# Fitting an antibody to a Rap1a immunity protein

An aspartate sits in a loop just past the end of a helix, an acidic group beside a patch of hydrophobic side chains. It marks our site on a Rap1a immunity protein domain-containing protein from a Gammaproteobacteria bacterium. The binder is an antibody Fv. Every structure and binding effect here is a computed prediction, not an experimental result.

Target: MRTALLLISLFFWSVGVDAQERPQVWDYGVKECRSFLAAFDGWESGVESGIAEYLRYRGWLSGLVTGLSLATDMDVLQGVEPDGALRRIRIYCDERPDDDYFTAVMNLMKQLNPPEN

Starting antibody: VH: QVQLVQSGAEVKKPGASVKVSCKASGYTFTNHNIHWVRQAPGQGLEWMGWINPNSGNTNYAQKFQGRVTMTRDTSISTAYMELSRLRSDDTAVYYCARLSLLVGDGFIVYLSYWGQGTLVTVSS VL: DIQMTQSPSSLSASVGDRVTITCRASQSNPLPLNWYQQKPGKAPKLLIYAASNLASGVPSRFSGSGSGTDFTLTISSLQPEDFATYYCQQRYNGKYTFGQGTKVEIK

Predicted complex (target, then binder):
Amino acid sequence: MRTALLLISLFFWSVGVDAQERPQVWDYGVKECRSFLAAFDGWESGVESGIAEYLRYRGWLSGLVTGLSLATDMDVLQGVEPDGALRRIRIYCDERPDDDYFTAVMNLMKQLNPPEN
Amino acid sequence: QVQLVQSGAEVKKPGASVKVSCKASGYTFTNHNIHWVRQAPGQGLEWMGWINPNSGNTNYAQKFQGRVTMTRDTSISTAYMELSRLRSDDTAVYYCARLSLLVGDGFIVYLSYWGQGTLVTVSS
Amino acid sequence: DIQMTQSPSSLSASVGDRVTITCRASQSNPLPLNWYQQKPGKAPKLLIYAASNLASGVPSRFSGSGSGTDFTLTISSLQPEDFATYYCQQRYNGKYTFGQGTKVEIK
């Protein structure tokens, strides 16, 4: 009996990723990794439309990180700059092109902030 | 290994100031806020504030606003807490503690590593 | 700001007893509630995070529950090393608040 609850809290993020209960994800966060990969390739190749799209993914990441850093009093990227974060997200997305961008971003933050012993 | 080492015990008279240091090692100093928490003899924990070592931004408990100043020196990975206009009820053990973030099923912050504490005694 | 009231302020118990400590917040807060253990002469250490999750190395006899304003820490079978003072803690509006503590003593 796993019932989803509609809640506005930090715990929505963890439940919504793996279970019935989750927060609303909007805008570029719902795009698939394959769409992010296409933007990344266009940005690397200097294609104008790819550069514009890459900057939308970067802007989405930067906004999320700013909000989370204010909410937690921590740099959730542990000093990794946005373009460096997107390079790491690209590696994740290469292996999981059907995951959404939000999931890829959350995976990066989990990797950068593991449990402490 | 993460470690916070604080300066030694101090005896002060009412009206004086005290500055306690907290030297961090074993991690990237600028990535984690440093909190200051005190404990009067036989009493509970009382949060005083935090400093972000990267920006120097601070957040103080209202009770200490105007009397506490938290600073840091990133070149030696050291945080400082200065409490002014001391009075006898400021007698306490003063701890520094490092804020940690866990990202798992949520975004959880907690005070993971604590210094050994610094006894400050205020007596006439 | 948020105020945290623990109950009881102290208790005496024997090894093997089930111990229950409560923490009541003055208002509902969606942010995580943490529990810390402090032994005499030592700095506190994290015991439970986000109401119910054990910190690394914490024995399974410890458990936590609750939400909203009412939270509980339980020790299912008290051991000699569990005699300590326990504090709940929350963050609200960028500020951190501890409960007044619950001292667990040997009977």

Heavy and light chain residues carry the prefixes H: and L:, and target residues carry none. Numbering is sequential along each chain. The aspartate is Asp73, and the site also takes in two helices and the tail from Asn113 to Asn117. Each round mutates the reference, our best design so far, and is compared with it.

## CDR-H3 and CDR-L3

What happens if we make H:Val103Tyr and H:Gly106Val in CDR-H3? Predicted affinity is far lower. H:Val103 rests against Met109, Lys110 and Asn113, and its backbone hydrogen-bonds to that of Asn113, while H:Gly106 has no lasting contact. The variant cannot be placed reliably. A ring may be too large here, or the loop may need glycine's flexibility.

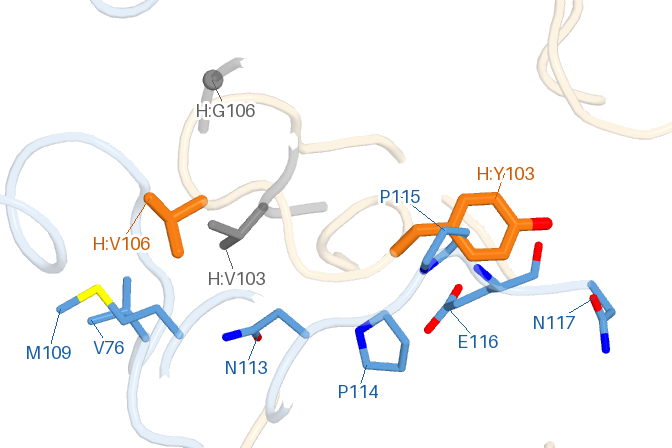
H:Val103Tyr and H:Gly106Val laid onto the reference pose near Met109 and Asn113, with old side chains gray, new ones orange and target residues blue. Each close-up shows one of several predicted models, with close polar atoms joined by dashes; only those that persist from model to model count as bonds in the text.

And H:Val103Ile with H:Asp105Ser? Predicted affinity is about the same. Isoleucine, branched like valine and one carbon larger, meets the same three residues, and neither side chain at H:105 settles against the target. We keep the starting design.

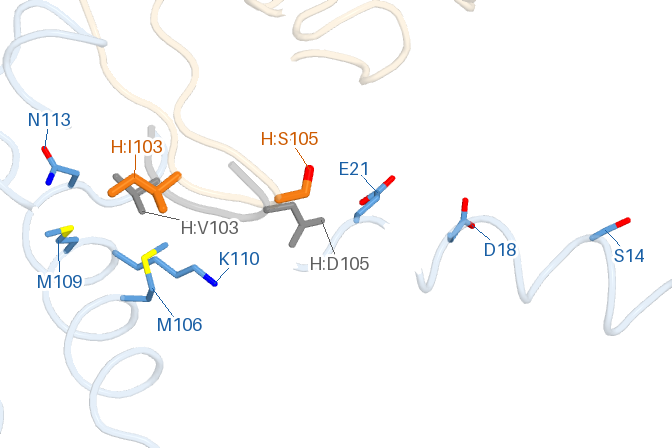
H:Val103Ile and H:Asp105Ser, with Met109, Lys110 and Asn113.

How does H:Leu99Arg fare alongside L:Gly94Ser in CDR-L3? The variant is expected to be a much weaker binder. H:Leu99 lies against Asp73 and Met74, and L:Gly94 only grazes Asp73. Arginine near an aspartate sounds attractive, but no dependable pose emerges. Perhaps its long, charged side chain does not fit the space that leucine fills.

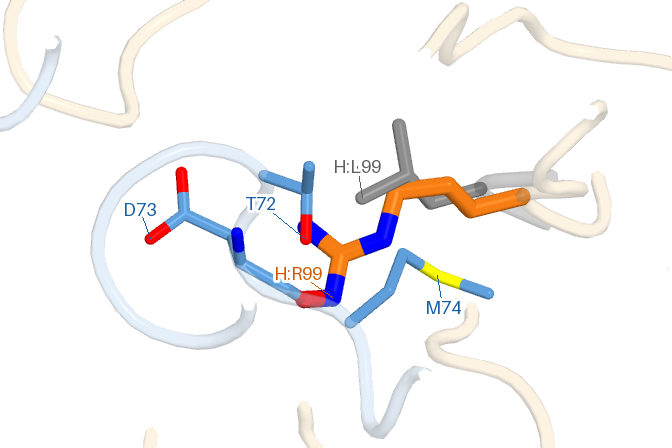
H:Leu99Arg, with Thr72, Asp73 and Met74.

What about H:Val103Lys, H:Val109His and L:Arg91Trp together? They are predicted to diminish binding severely. In the reference, L:Arg91 forms a salt bridge with Asp73 and hydrogen-bonds to the backbone of Leu70 and Ala71, while H:Val109 touches Thr72. Tryptophan cannot supply that charge, and lysine at H:103 would bring a positive charge toward Lys110. With the new pose uncertain, both explanations remain inferences.

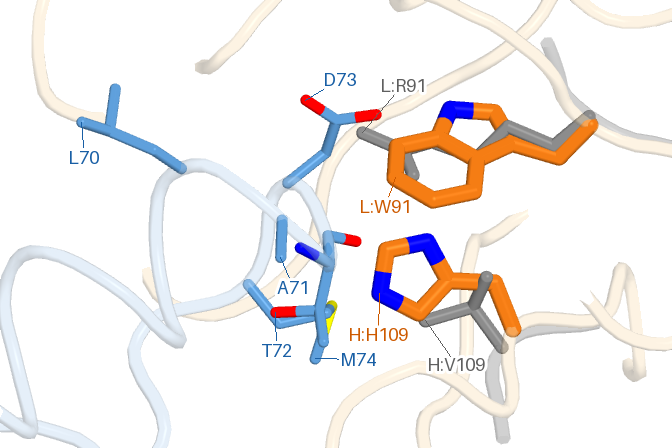
L:Arg91Trp and H:Val109His laid onto the reference pose, with Leu70, Ala71, Thr72 and Asp73.

Suppose we combine H:Arg98Glu, H:Val109Thr and L:Tyr96Lys? We get a far poorer predicted binder, with no trustworthy pose. H:Arg98 forms a salt bridge with Glu116, so glutamate would turn attraction into repulsion. That is a plausible cause, but the other mutations also alter contacts: H:Val109 with Thr72, and the hydrogen bond from L:Tyr96 to Asp73.

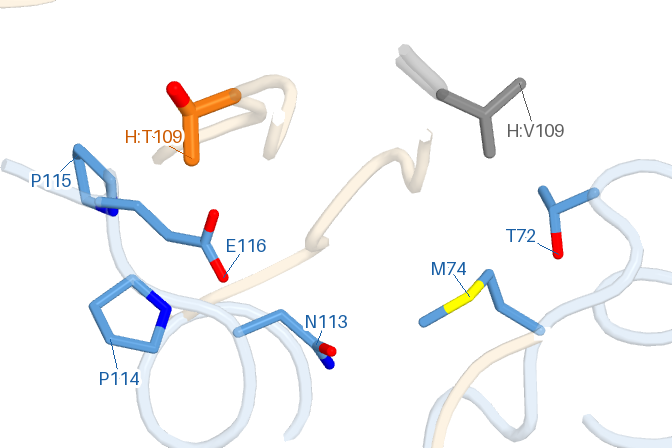
H:Val109Thr laid onto the reference pose, with Thr72 and Met74.

## Around Asp73 and Met74

What do H:His32Tyr in CDR-H1 and L:Leu31Tyr in CDR-L1 do? Predicted affinity hardly moves. H:Tyr32 leans on Met74 as histidine does. L:Tyr31 reaches Ala71, whereas leucine only brushes Leu10. Meanwhile the backbone hydrogen bond between H:Val103 and Asn113 disappears, so gain and loss may cancel. The reference stays.

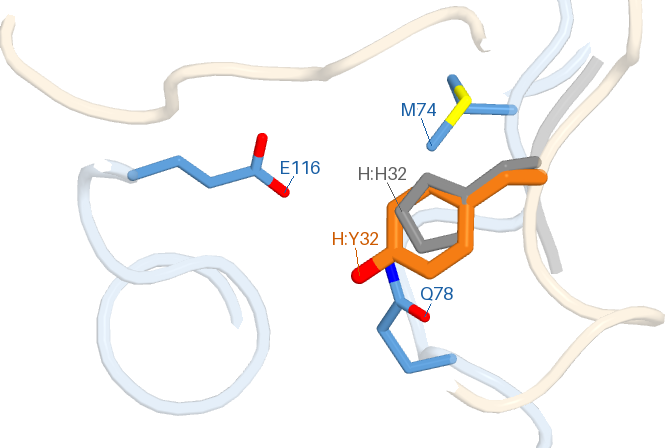
H:His32Tyr, with Met74 and Gln78.

How about two light chain mutations, L:Pro32Ser and L:Gly94His? This pair is predicted to boost binding. Where glycine has no side chain to offer, L:His94 both presses against Asp73 and hydrogen-bonds to it, though L:Tyr96 loses its own bond to that residue. A ring that can pack and donate a hydrogen bond suits an aspartate. Neither residue at L:32 holds a target contact, but removing proline could still help by freeing CDR-L1. Both mutations enter the reference.

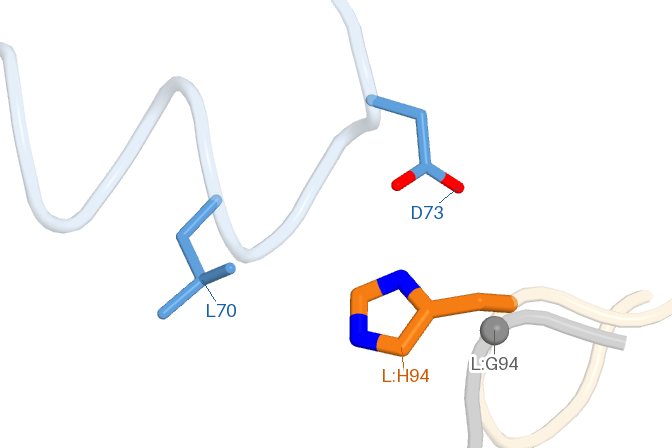
L:Gly94His, with Leu70 and Asp73.

Where do H:Leu99Met and L:Ser56Gly leave us? The variant is an about equally good predicted binder. Methionine, flexible and nonpolar, keeps leucine's contacts with Asp73 and Met74. In CDR-L2, glycine gives up serine's faint touch on Glu116 and Asn117. The pose shifts, and neither mutation is kept.

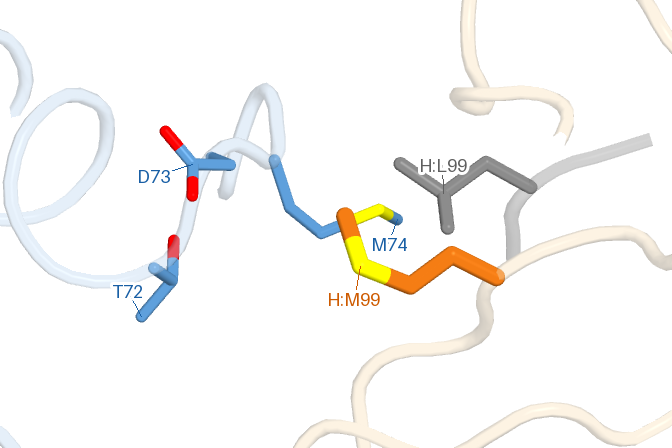
H:Leu99Met, with Thr72, Asp73 and Met74.

## Gln78 and the target's tail

What follows from H:Leu102Gln with H:Asp105Gly? Predicted affinity is essentially unchanged. Glutamine lies against Pro115 as leucine does, and H:105 still has no stable partner. Elsewhere, H:Tyr110 bonds to the backbone of Glu116, H:Tyr113 touches that glutamate, and L:Tyr96 regains its bond to Asp73. These extra contacts bring no clear benefit, so the reference stands.

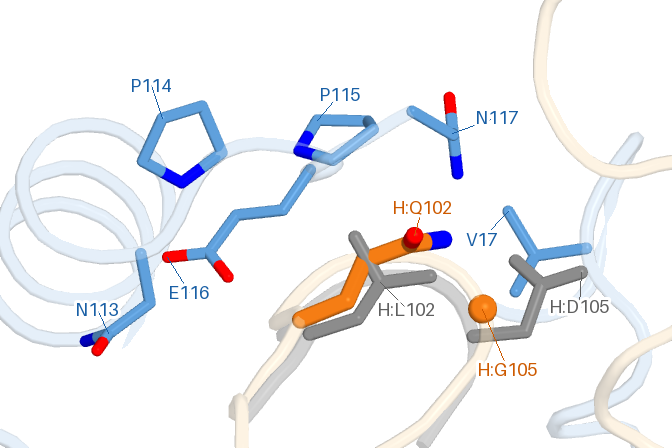
H:Leu102Gln and H:Asp105Gly, with Pro115, Glu116 and Asn117.

And if H:Leu102Gln comes with H:Asn31Arg and H:Leu101Val? Now we expect a much weaker binder. H:Asn31 hydrogen-bonds to both the backbone and the side chain of Gln78, while arginine merely lies against Gln78 and Gly79. H:Leu101 spans Thr72, Met74, Val76 and Asn113, and the shorter valine misses Val76. The bonds from H:Tyr110 and L:Tyr96 reappear without making up the difference. Since H:Gln102 is tolerated in the previous round, suspicion falls on the other two mutations.

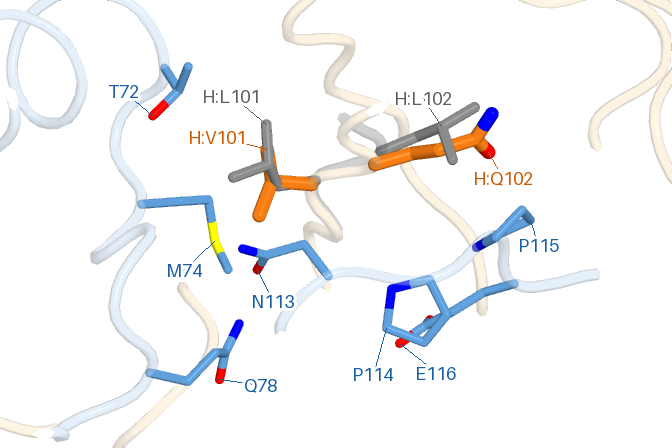
H:Leu101Val and H:Leu102Gln, with Thr72, Met74, Asn113 and Pro115.

What is the effect of H:Asn31Gly and H:Ser112Asp? Predicted affinity is much lower. Glycine loses the bonds to Gln78 and scarcely reaches the target. H:Ser112 hydrogen-bonds to Glu116, but aspartate sets one negative charge beside another, and H:Ser100 loses its bond to Glu116 as well. Although L:Tyr96 bonds to Asp73 again, two polar anchors are disturbed, and either could explain the drop.

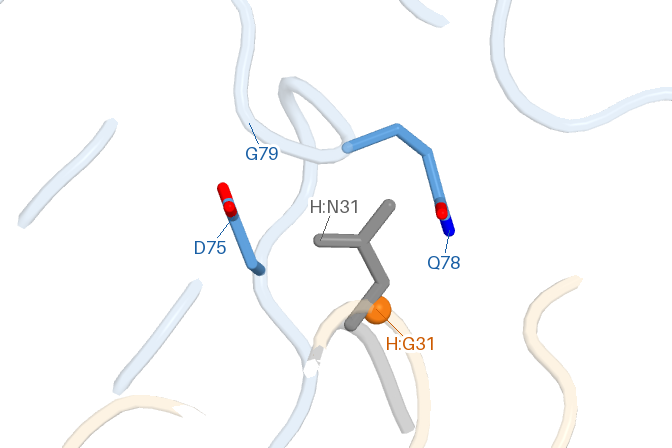
H:Asn31Gly, with Asp75, Gln78 and Gly79.

What do we get from H:Asn33His, H:Leu101Phe and H:Ser112Tyr? The trio is predicted to diminish binding sharply. H:Asn33 hydrogen-bonds to the backbone of Asp73, H:Leu101 nestles among four target residues, and H:Ser112 bonds to Glu116. Each becomes a larger ring. Crowding is a reasonable guess, but the pose is too uncertain to show where.

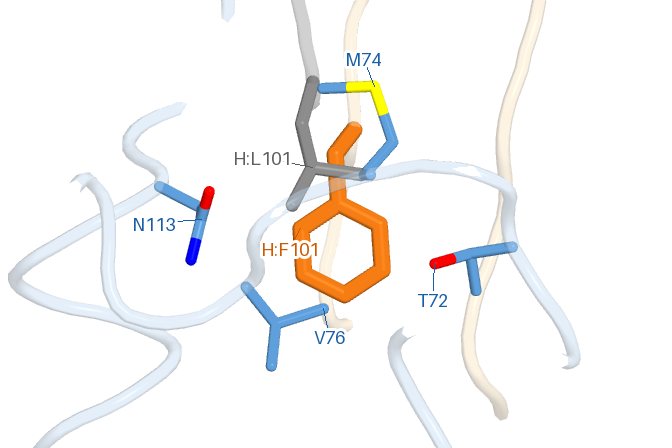
H:Leu101Phe, with Thr72, Met74, Val76 and Asn113.

How do H:Leu99Met and H:Leu102Gln behave together with L:Pro30Gly? This variant is expected to be a stronger binder. H:Met99 keeps the contacts with Asp73 and Met74. H:Gln102 stays against Pro115 and adds a hydrogen bond to Asn117, which leucine's side chain cannot make. H:Tyr110 now lies against Glu116 and bonds to its backbone and to Asn117. In exchange, H:Val109 leaves Thr72 and H:Ser112 loses its bond to the Glu116 side chain.

L:30 has no steady contact either way, though glycine may loosen CDR-L1. Each heavy chain mutation has already appeared in a neutral pair, so we can credit only the combination. All three join the reference.

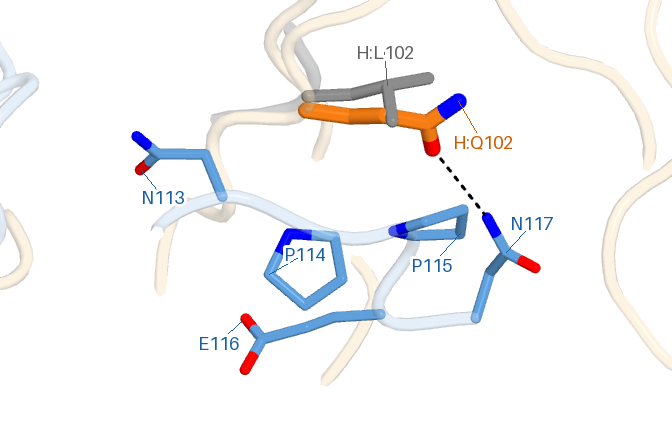
H:Leu102Gln, with Pro115, Glu116 and Asn117.

## Across the whole interface

What if we make H:Met99Leu, L:Arg91Asp and L:His94Ser? The result is a poorer predicted binder. Leucine retains methionine's contacts, and serine still hydrogen-bonds to Asp73 but lacks histidine's packing. L:Asp91 replaces the salt bridge with a like charge near Asp73, probably the main cost. The pose shifts: H:Gln102 lets go of Asn117 and H:Tyr110 of Glu116, while H:Val109, H:Ser112 and L:Ser56 pick up contacts.

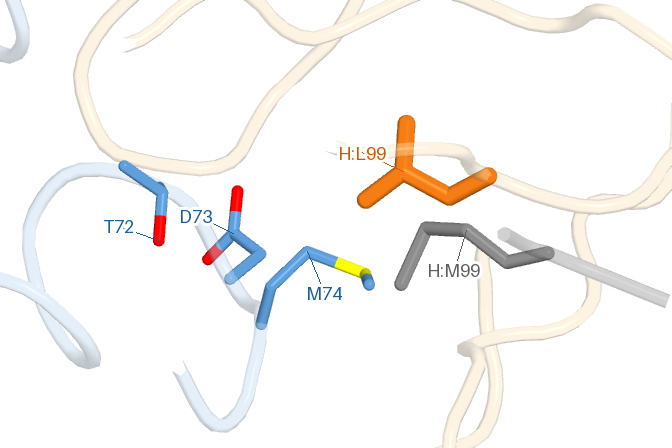
H:Met99Leu, with Thr72, Asp73 and Met74.

How do H:Asn31Val, H:Gly104Ile and L:Ser56Glu turn out? Predicted affinity is far lower. Valine touches Gln78 but cannot keep asparagine's hydrogen bond. Isoleucine meets Pro115, whereas glycine just skims Lys110. L:Glu56 rests on Asn117 without the backbone hydrogen bond seen with serine. The pose shifts, restoring contacts at H:Val109 and H:Ser112 but breaking the bonds from H:Gln102 and H:Tyr110 to Asn117. The new packing apparently does not repay the lost hydrogen bonds.

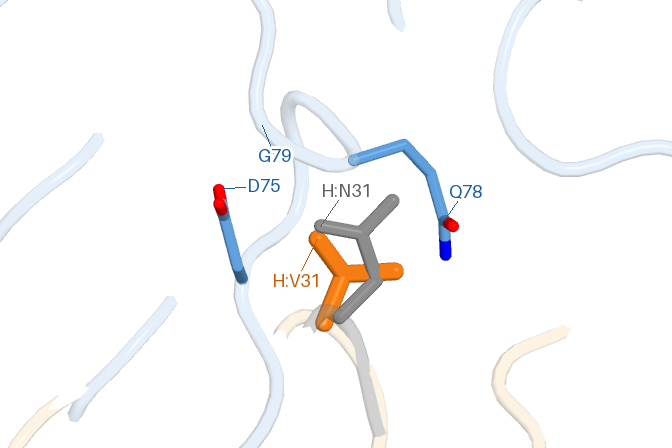
H:Asn31Val, with the reference laid onto the new pose beside Gln78 and Gly79.

What about H:Leu101Asn, H:Gln102Arg and the framework mutation L:Tyr49Trp? We have a much poorer predicted binder, with no credible pose. Asparagine would put a polar amide where leucine meets Met74 and Val76. Arginine and tryptophan enlarge two residues that contact Asn117, and may crowd the tail.

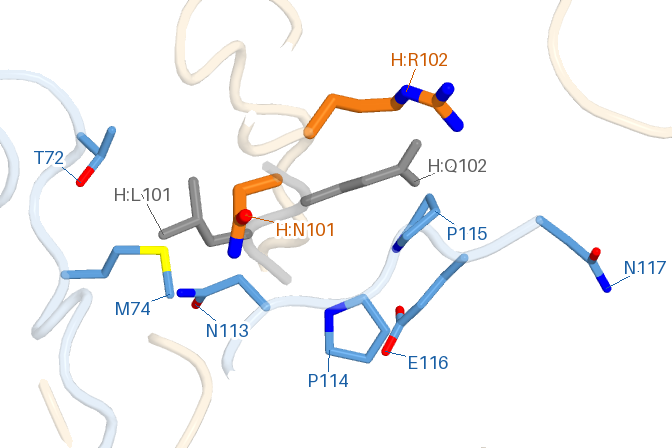
H:Leu101Asn and H:Gln102Arg, with Met74, Asn113, Pro115 and Asn117.

And H:Asn33Leu with H:Leu101Glu? These are predicted to diminish binding greatly, and the antibody again finds no reliable placement. Leucine cannot replace asparagine's hydrogen bond to the Asp73 backbone, and glutamate would bring a charge into a largely nonpolar spot. Every replacement of H:Leu101 accompanies a large loss, suggesting that both size and hydrophobicity matter, though none is tested alone.

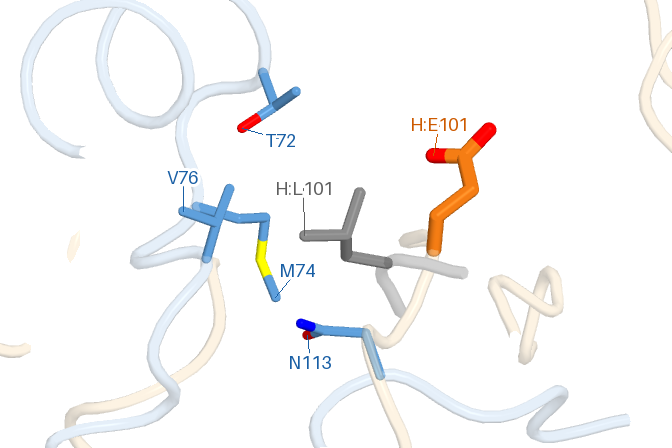
H:Leu101Glu laid onto the reference pose, with Thr72, Met74, Val76 and Asn113.

## What the target asks of a binder

The best design carries H:Leu99Met, H:Leu102Gln, L:Pro30Gly, L:Pro32Ser and L:Gly94His. It is expected to be a much stronger binder than the starting antibody, with moderate confidence in its modelled interface.

Final antibody: VH: QVQLVQSGAEVKKPGASVKVSCKASGYTFTNHNIHWVRQAPGQGLEWMGWINPNSGNTNYAQKFQGRVTMTRDTSISTAYMELSRLRSDDTAVYYCARMSLQVGDGFIVYLSYWGQGTLVTVSS VL: DIQMTQSPSSLSASVGDRVTITCRASQSNGLSLNWYQQKPGKAPKLLIYAASNLASGVPSRFSGSGSGTDFTLTISSLQPEDFATYYCQQRYNHKYTFGQGTKVEIK

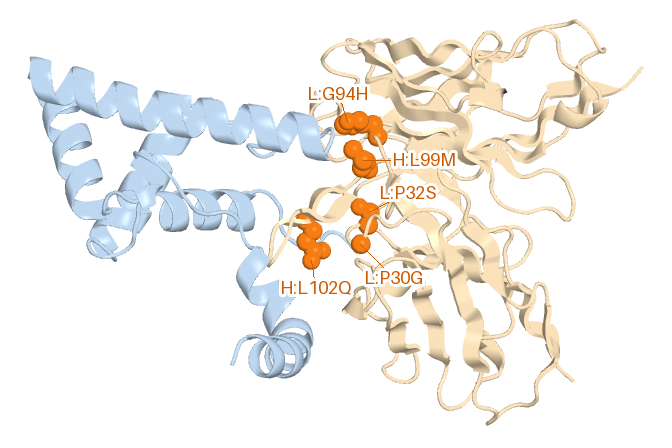
The final complex, with the target pale blue, the antibody pale orange and side chains that differ from the start as orange spheres.

The predictions favor surrounding Asp73 with a positive charge at L:Arg91, a hydrogen-bonding ring at L:His94 and an amide at H:Asn33 for its backbone. The neighboring hydrophobic surface suits leucine or methionine at H:99, leucine at H:101 and valine or isoleucine at H:103. H:Phe107, never varied, covers Leu68, Thr72, Val76, Met106 and Met109.

At the edges, the predictions favor polar partners: H:Asn31 for Gln78, H:Arg98, H:Ser100 and H:Ser112 for Glu116, and H:Gln102 and H:Tyr110 for Asn117. They argue against acidic side chains facing Asp73 or Glu116, charges or larger rings at the aliphatic CDR-H3 positions, and trading hydrogen bonds for packing alone. Because the mutations always come in groups, these preferences are inferred from patterns across rounds.